# A Nanobody on an EF-Hand Domain: Reading the Interface Swap by Swap

The target is an EF-hand domain-containing protein from the spider *Araneus ventricosus*, and the binder is a nanobody. Both chains are numbered sequentially as shown.

Target sequence: MDVLYPEESLKAYFRLLDPAGEGFISWEQLKSAMHTMGVKDVDLPIVKSGPVTEQVFVQMCQKHFERIITIKSEKD

Starting nanobody: QVQLQESGGGLVQAGGSLRLSCAVSGIPVSRLNLYWYRQAPGKQRELVAIIFRSGNTDYADSAKGRFTISRDNTKNTVYLQMDNLKPEDTAVYYCNAVVGYTQYWGQGTQVTVSS

In silico complex, binder last:
């Protein structure tokens, strides 16, 4: 299985988006980052209120890209 | 076998420019997300710039407007153009990519910016 976005790379990207080290970003920032990463408009998350933690960021990105990228060359 | 090799580091005066290269072998660079990190003495390694497979890019705030990441598929190489360098940019710069479950790192290239 090819994992294009491993956890450590996504954590590094989250820290890039959160330079003040607050531990969270906005849903707008999550949506924008996923768009930059290549997620199609129809698959982007619905913007909500409340903080997006590093864990949520990683989970949202990994789940999406494991389904789209040829990571499923092994199985899905 | 996938390998990454950085080059282009050196000593430069503040305000100057350098272009770093990350030569990729074993896989077409167009299939990778490629990351530039840097690590200054006594500090944690930090992500500076990304180029995604799509060609889209993103940058740390400290790099925006001064650094440009780009890709040459013919030479299988990713570049980091660094302009208006500051002493704070002094660090070892590493390129990084992931293929499968394996992270690949280059050996690093030293950038030293003197005032």
């Amino acid at each position: 299985m090819d994992v294009l976005y491993p956890e450590e790379s996504l954590k590094a990207y989250f820290r890039l988006l959160d330079p003040a080290g607050e531990g969270f970003i906005s849903w707008e920032q999550l949506k924008s980052a996923m768009h930059t990463m290549g997620v199609k408009d129809v698959d982007l998350p619905i913007v909500k209120s409340g903080p997006v933690t590093e864990q949520v960021f990683v989970q949202m990105c990994q789940k999406h890209f494991e389904r789209i990228i040829t990571i499923k060359s092994e199985k899905d | 076998q996938v390998q990454l090799q950085e080059s282009g580091g050196g000593l430069v005066q503040a305000g100057g420019s350098l272009r770093l290269s990350c030569a990729v072998s074993g896989i077409p660079v167009s299939r990778l997300n490629l990351y530039w990190y840097r690590q200054a003495p006594g500090k944690q390694r930090e992500l500076v710039a990304i180029i995604f497979r799509s060609g889209n890019t993103d940058y740390a705030d400290s790099a925006k407007g001064r650094f440009t990441i780009s890709r040459d598929n013919t030479k299988n190489t990713v570049y980091l153009q660094m302009d208006n360098l500051k002493p704070e940019d002094t660090a070892v710069y590493y390129c990084n990519a992931v293929v499968g479950y394996t992270q690949y790192w280059g050996q690093g290239t030293q950038v030293t910016v003197s005032s």

The structures and the binding outcomes described here are all computed, and none of them has been measured in an experiment.

## CDR2 beside the helix at Y13 and L16

Trial 1 swaps two residues of the binder's second binding loop, CDR2, in the starting design, which serves as the first reference: I50M/Y59W. In the reference, I50 lies against the target's Y13, a helix residue, while Y59 makes only slight contact with L16 on the same helix. Binding with I50M/Y59W worsens greatly in the prediction. The model gives no dependable placement for the altered binder, so there are no new contacts to read. Both new side chains are nonpolar or aromatic like the old ones, so a change in size or shape may matter here, but the pair can't be separated. The reference keeps I50 and Y59.

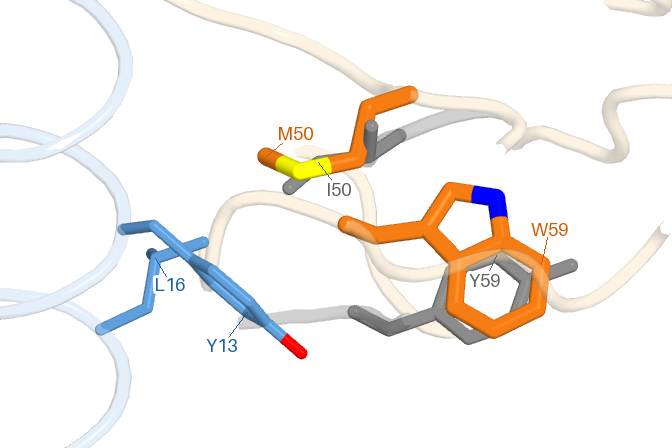
Close-up of I50M/Y59W near the target's Y13 and L16, with the old side chains in gray, the new ones in orange and the target's residues in blue. In every panel, a dashed line is a polar contact in that particular model; the text goes by what most predictions agree on, which may be fewer bonds.

## CDR3 facing the target's N-terminal loop

Trial 2 is Y101R, in the third binding loop, CDR3. The reference's Y101 has no lasting contact with the target. According to the prediction, Y101R makes the binder much better at holding the target. R101 now rests against L4 in the target's N-terminal loop. Arginine's long side chain can lay its hydrocarbon part on a leucine and still keep its charge exposed to water, which is probably part of the reason, though one new contact seems little to account for so large a gain. R101 becomes part of the reference.

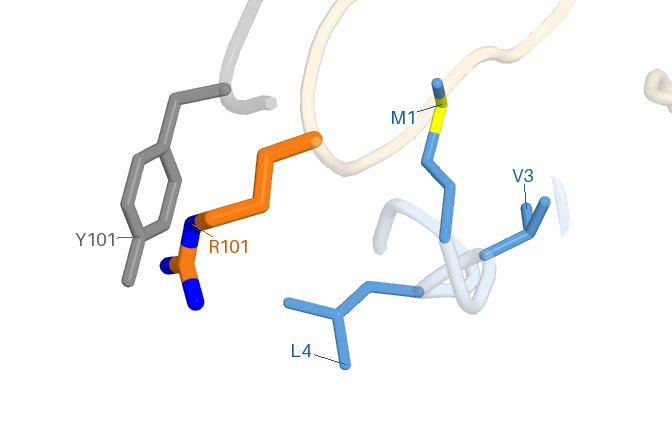
Close-up of Y101R near the target's M1, V3 and L4.

Trial 3 is G100L, next door in CDR3. G100 has no side chain, and it lightly meets D2, V3 and L4 of the target. Predicted binding of the binder after G100L is worse than that of the reference. L100 keeps only a light touch on D2 and loses V3 and L4. A nonpolar leucine left beside a charged aspartate gains little, which may explain the loss. G100 stays.

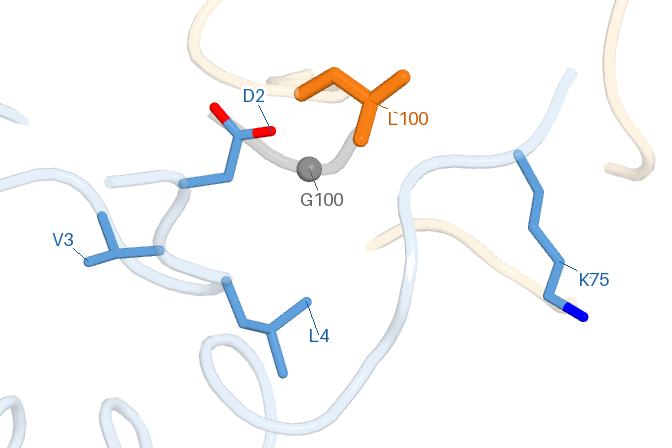
Close-up of G100L near the target's D2, V3, L4 and K75.

Trial 4 is G100D, at the same position, where the glycine still meets D2, V3 and L4 lightly. Binding with G100D worsens, by the model's estimate. D100 is left with faint contacts to M1 and D2. The new side chain puts a negative charge close to the target's own negative D2, and repulsion between the two is a likely cost. The reference again keeps G100.

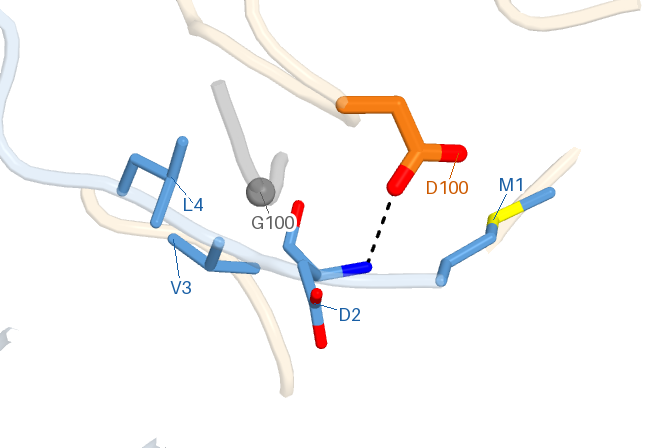
Close-up of G100D near the target's M1, D2, V3 and L4.

## CDR1 and CDR2 from T36 to the N-terminus

Trial 5 is T57L, in CDR2. T57 sits at the edge of the interface, with a slight contact to the target's T36. According to the prediction, T57L makes the binder worse at holding the target. L57 has the same slight contact with T36 as the threonine had, so the contacts don't explain the result. T57 remains in the reference.

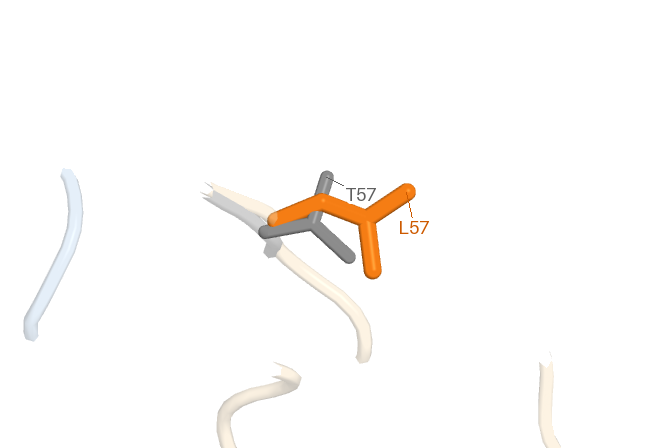
Close-up of T57L, with no target residue close enough to be drawn.

Trial 6 joins a swap in the first binding loop, CDR1, to one in CDR2: Y35R/R53W. In the reference, Y35 lies against S9 on the target's helix, and R53 hydrogen-bonds to the backbone of M1 while resting on V3. Predicted binding of the binder after Y35R/R53W is far worse than that of the reference. No reliable placement comes out of the model, so the fate of these contacts is unknown. One swap brings a positive charge to S9 and the other removes one near M1; either could be costly, and the trial can't say which. Neither is adopted.

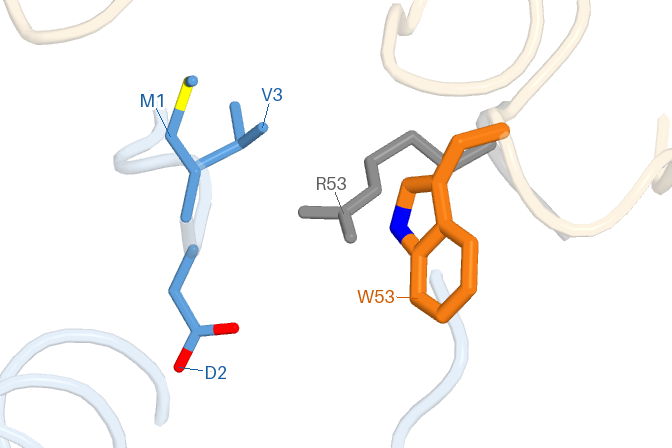
Close-up of R53W near the target's M1, D2 and V3, with the variant laid onto the earlier design's pose.

Trial 7 is Y35F, which changes the CDR1 residue alone. The tyrosine it replaces rests against the target's S9. Binding with Y35F improves in the prediction. F35 occupies the same place against S9, so the contact itself is unchanged. The two side chains differ only by a hydroxyl group, and the gain may come from no longer having to shield that polar group from water. F35 enters the reference.

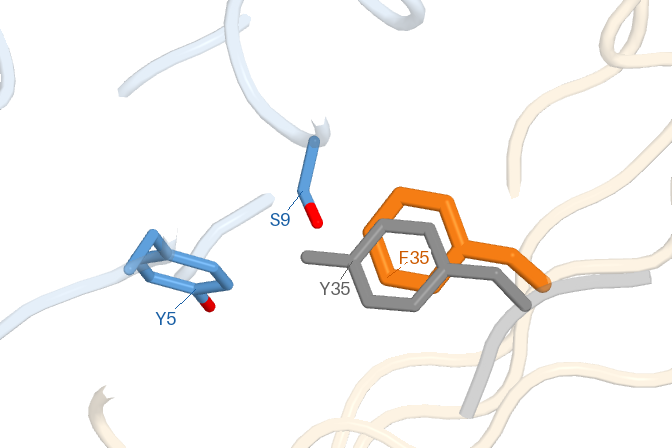
Close-up of Y35F near the target's Y5 and S9.

Trial 8 is R53W/N56V, both in CDR2. In the updated reference, R53 touches M1 and D2 only lightly, while N56 rests on T36 and its side chain hydrogen-bonds to the T36 backbone. According to the prediction, R53W/N56V makes the binder much worse at holding the target. W53 settles against M1, but V56 has only a faint contact with T36, and the hydrogen bond is gone. Valine's side chain can't form one, so this loss probably contributes, although W53 may share the blame. The reference keeps R53 and N56.

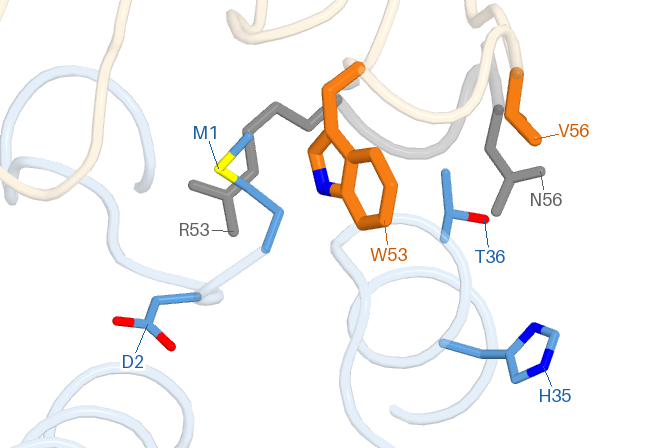
Close-up of R53W/N56V near the target's M1, D2, H35 and T36.

Trial 9 is N33P, in CDR1. In the reference, N33 lies against the ring of the target's Y5. Predicted binding of the binder after N33P is about on par with that of the reference. P33 takes over the contact with Y5, and elsewhere R53 gains a hydrogen bond to the backbone of M1. Proline is nonpolar and can cover an aromatic ring, which may be why nothing is lost. The swap isn't carried forward, so N33 stays for now.

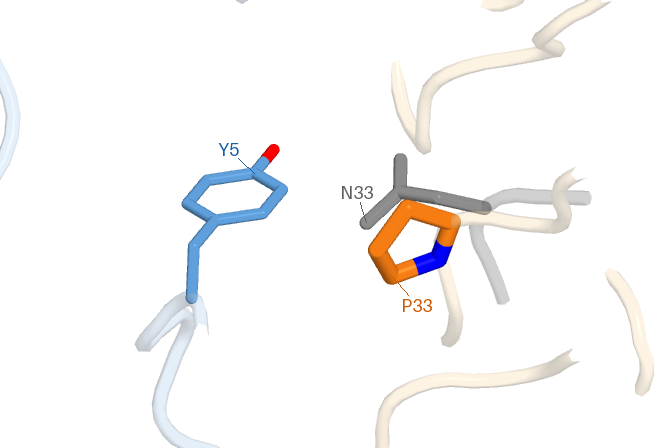
Close-up of N33P near the target's Y5.

## CDR3 against P6 and S9

Trial 10 is Q103D, in CDR3. The reference's Q103 rests on P6 in the target's N-terminal loop. Binding with Q103D worsens greatly, according to the model. It offers no trustworthy placement for D103. Aspartate is shorter than glutamine and carries a negative charge, so it is likely a poorer cover for a nonpolar proline. Q103 remains.

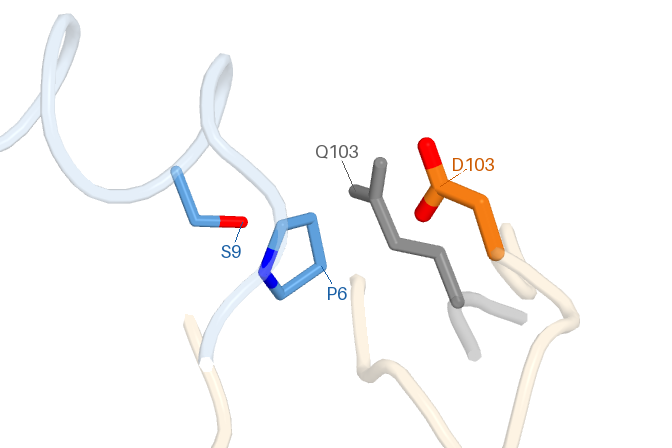
Close-up of Q103D near the target's P6 and S9, with the variant laid onto the earlier design's pose.

Trial 11 is N96H/R101Y, which changes one CDR3 residue and returns another to its starting identity. N96 has a slight contact with S9, and R101 lies against L4. According to the prediction, N96H/R101Y makes the binder much worse at holding the target. H96 still meets S9 faintly, and Y101 reaches both L4 and I69, yet Q103 loses its hold on P6. More contact at position 101 therefore doesn't make up for the change, and touching L4 can't be all that arginine offers. The lost P6 contact may matter, but the two swaps aren't separated. N96 and R101 stay.

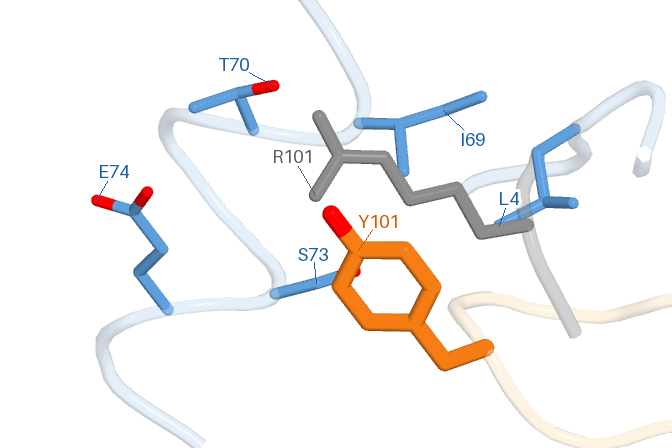
Close-up of R101Y near the target's L4, I69, T70, S73 and E74, with the old binder laid onto the new pose.

## CDR2 and its neighbours at Y5 and T36

Trial 12 is F52M, in CDR2. F52 is a broad contact in the reference, meeting Y5, Y13, T36 and M37 of the target. Predicted binding of the binder after F52M is worse than that of the reference. M52 keeps Y5, T36 and M37 but loses Y13. Methionine is nonpolar too, but it lacks the aromatic ring that probably suits a site with two tyrosines. F52 stays.

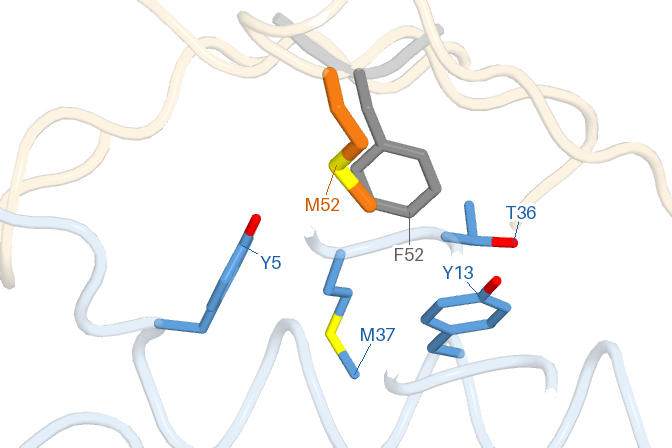
Close-up of F52M near the target's Y5, Y13, T36 and M37.

Trial 13 is N56H/V99F, one swap in CDR2 and one in CDR3. N56 rests on T36 and hydrogen-bonds to its backbone, and V99 has a slight contact with D2. Binding with N56H/V99F worsens in the prediction. H56 retains both the contact and the hydrogen bond, while F99 has no lasting contact with the target. Losing one faint touch explains little, and the trial doesn't show which swap does the harm. Neither is adopted.

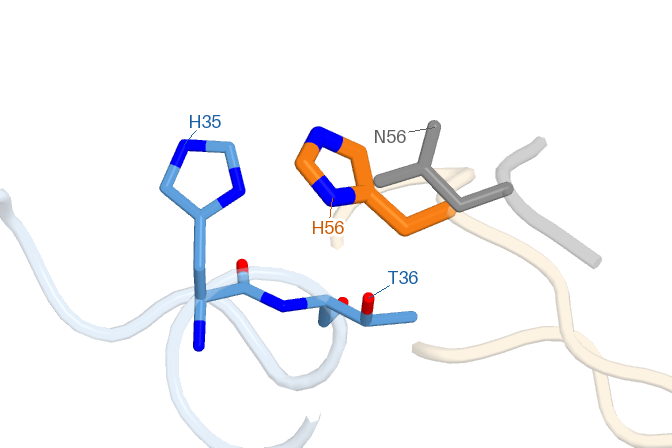
Close-up of N56H near the target's H35 and T36.

Trial 14 is N33P/S54N, pairing CDR1 with CDR2. In the reference, N33 lies against Y5, and S54 only grazes T36. According to the prediction, N33P/S54N makes the binder better at holding the target. P33 now rests on V3 as well as Y5, and the side chain of N54 hydrogen-bonds to the T36 backbone. Asparagine's longer polar side chain likely helps it reach that bond. Since N33P alone makes no clear difference in trial 9, the gain points to S54N or to the two together; S54N is never tried alone. Both swaps join the reference.

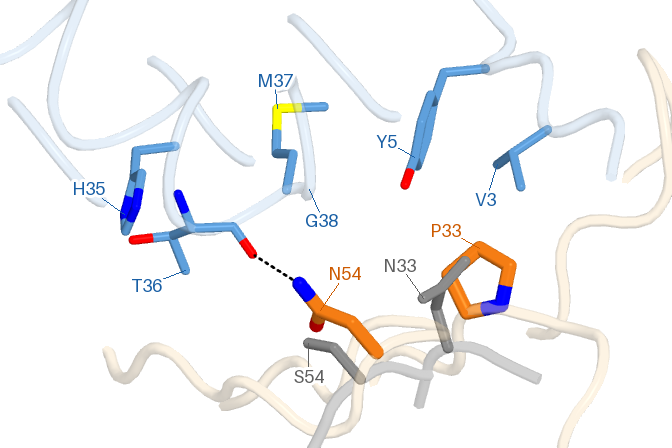
Close-up of N33P/S54N near the target's V3, Y5, H35, T36, M37 and G38.

## CDR3 between S9 and the N-terminal loop

Trial 15 is N96T, in CDR3. The asparagine has only a slight contact with the target's S9. Predicted binding of the binder after N96T is far worse than that of the reference. T96 has no lasting contact, and the damage spreads: N54 loses its hydrogen bond to T36, and Q103 loses P6. Those losses fit the outcome, but the contacts don't show why so small a swap causes them. N96 stays.

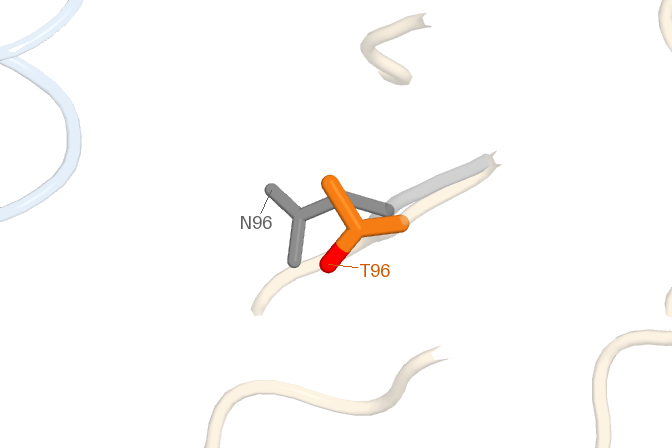
Close-up of N96T, with the old binder laid onto the new pose and no target residue close enough to be drawn.

Trial 16 is Q103D, the swap of trial 10 placed in the newer reference. Here Q103 rests on P6 and also hydrogen-bonds to S9. Binding with Q103D worsens greatly in the prediction. D103 has no lasting contact, the binder shifts on the target, and R53 comes away from V3. Aspartate's shorter, charged side chain again seems a poor replacement for glutamine. Q103 is retained.

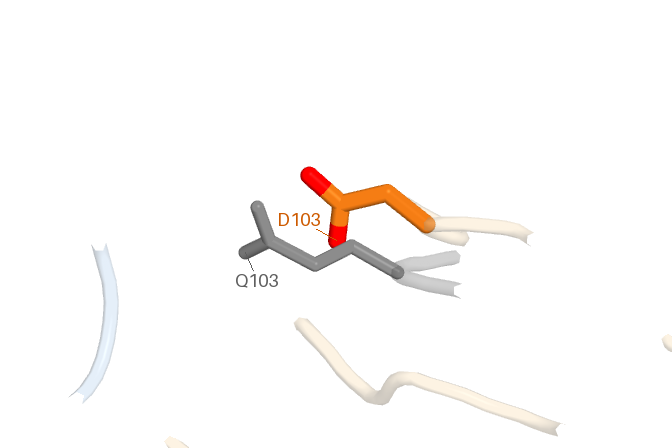
Close-up of Q103D, with the old binder laid onto the new pose and no target residue close enough to be drawn.

Trial 17 is G100W/Q103D, both in CDR3. G100 lightly meets L4 and P6, while Q103 rests on P6 and hydrogen-bonds to S9. According to the prediction, G100W/Q103D makes the binder no better or worse at holding the target, to within a small margin. W100 lies against I69, and D103 stays on P6 without the bond to S9. Tryptophan's large nonpolar surface on I69 probably offsets what aspartate costs on its own. The reference doesn't change.

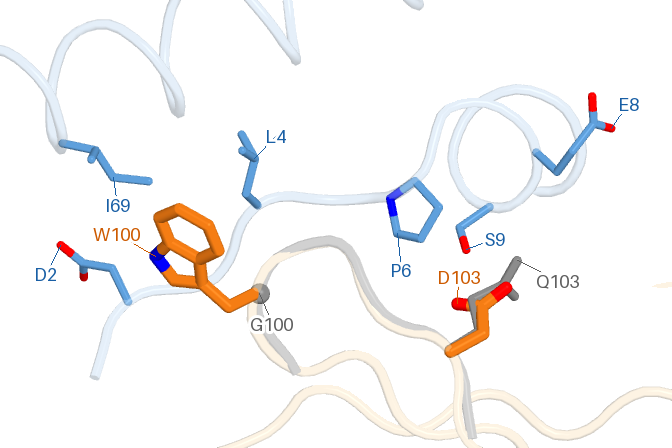
Close-up of G100W/Q103D near the target's D2, L4, P6, E8, S9 and I69.

## The final design

The best design overall is the reference set in trial 14. It differs from the start by N33P, Y35F, S54N and Y101R, and it is predicted to bind far better.

Final nanobody: QVQLQESGGGLVQAGGSLRLSCAVSGIPVSRLPLFWYRQAPGKQRELVAIIFRNGNTDYADSAKGRFTISRDNTKNTVYLQMDNLKPEDTAVYYCNAVVGRTQYWGQGTQVTVSS

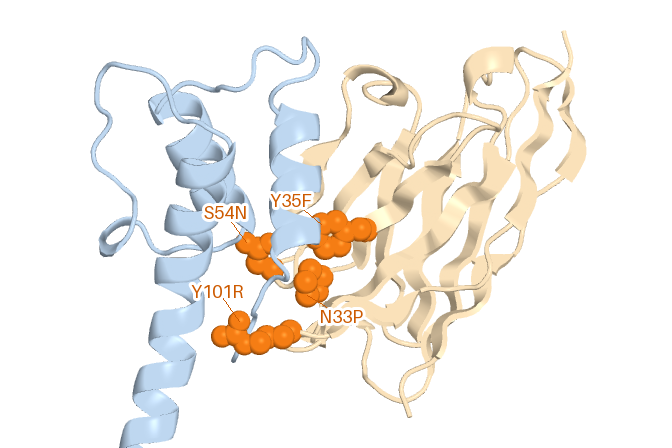
The whole final complex, with the target in pale blue, the binder in pale orange and the side chains that differ from the start as orange spheres.

## What this target wants from a binder

The predictions favor a nonpolar, partly aromatic surface with a few well-placed polar groups. At the center, F52 spans Y5, Y13, T36 and M37, and methionine is a weaker stand-in. F35 suits S9 better than tyrosine does; arginine there fares badly, though only alongside R53W.

The backbone of T36 calls for side chains that can hydrogen-bond. N56 supplies one, and N54 probably adds another. Valine at 56 loses the bond, while histidine keeps it without a gain, but each was tried with a second swap.

Around the N-terminal loop, R101 is favored over tyrosine, and P33 is at least acceptable against Y5. Position 100 is best left as glycine when changed alone, since leucine and aspartate both cost binding. Q103 should keep its length and neutral polarity to serve P6 and S9; aspartate is tolerated only with W100 beside it. N96 looks sensitive despite its slight contact.

Other contacts also help form the interface: Y37 and L47 on A12, A60 on L16, D58 on Y13, and V98 on P6. None of these was varied, so their importance remains open. The main things to avoid are extra negative charge near D2, the loss of polar side chains facing T36, and the assumption that more contact always means stronger predicted binding.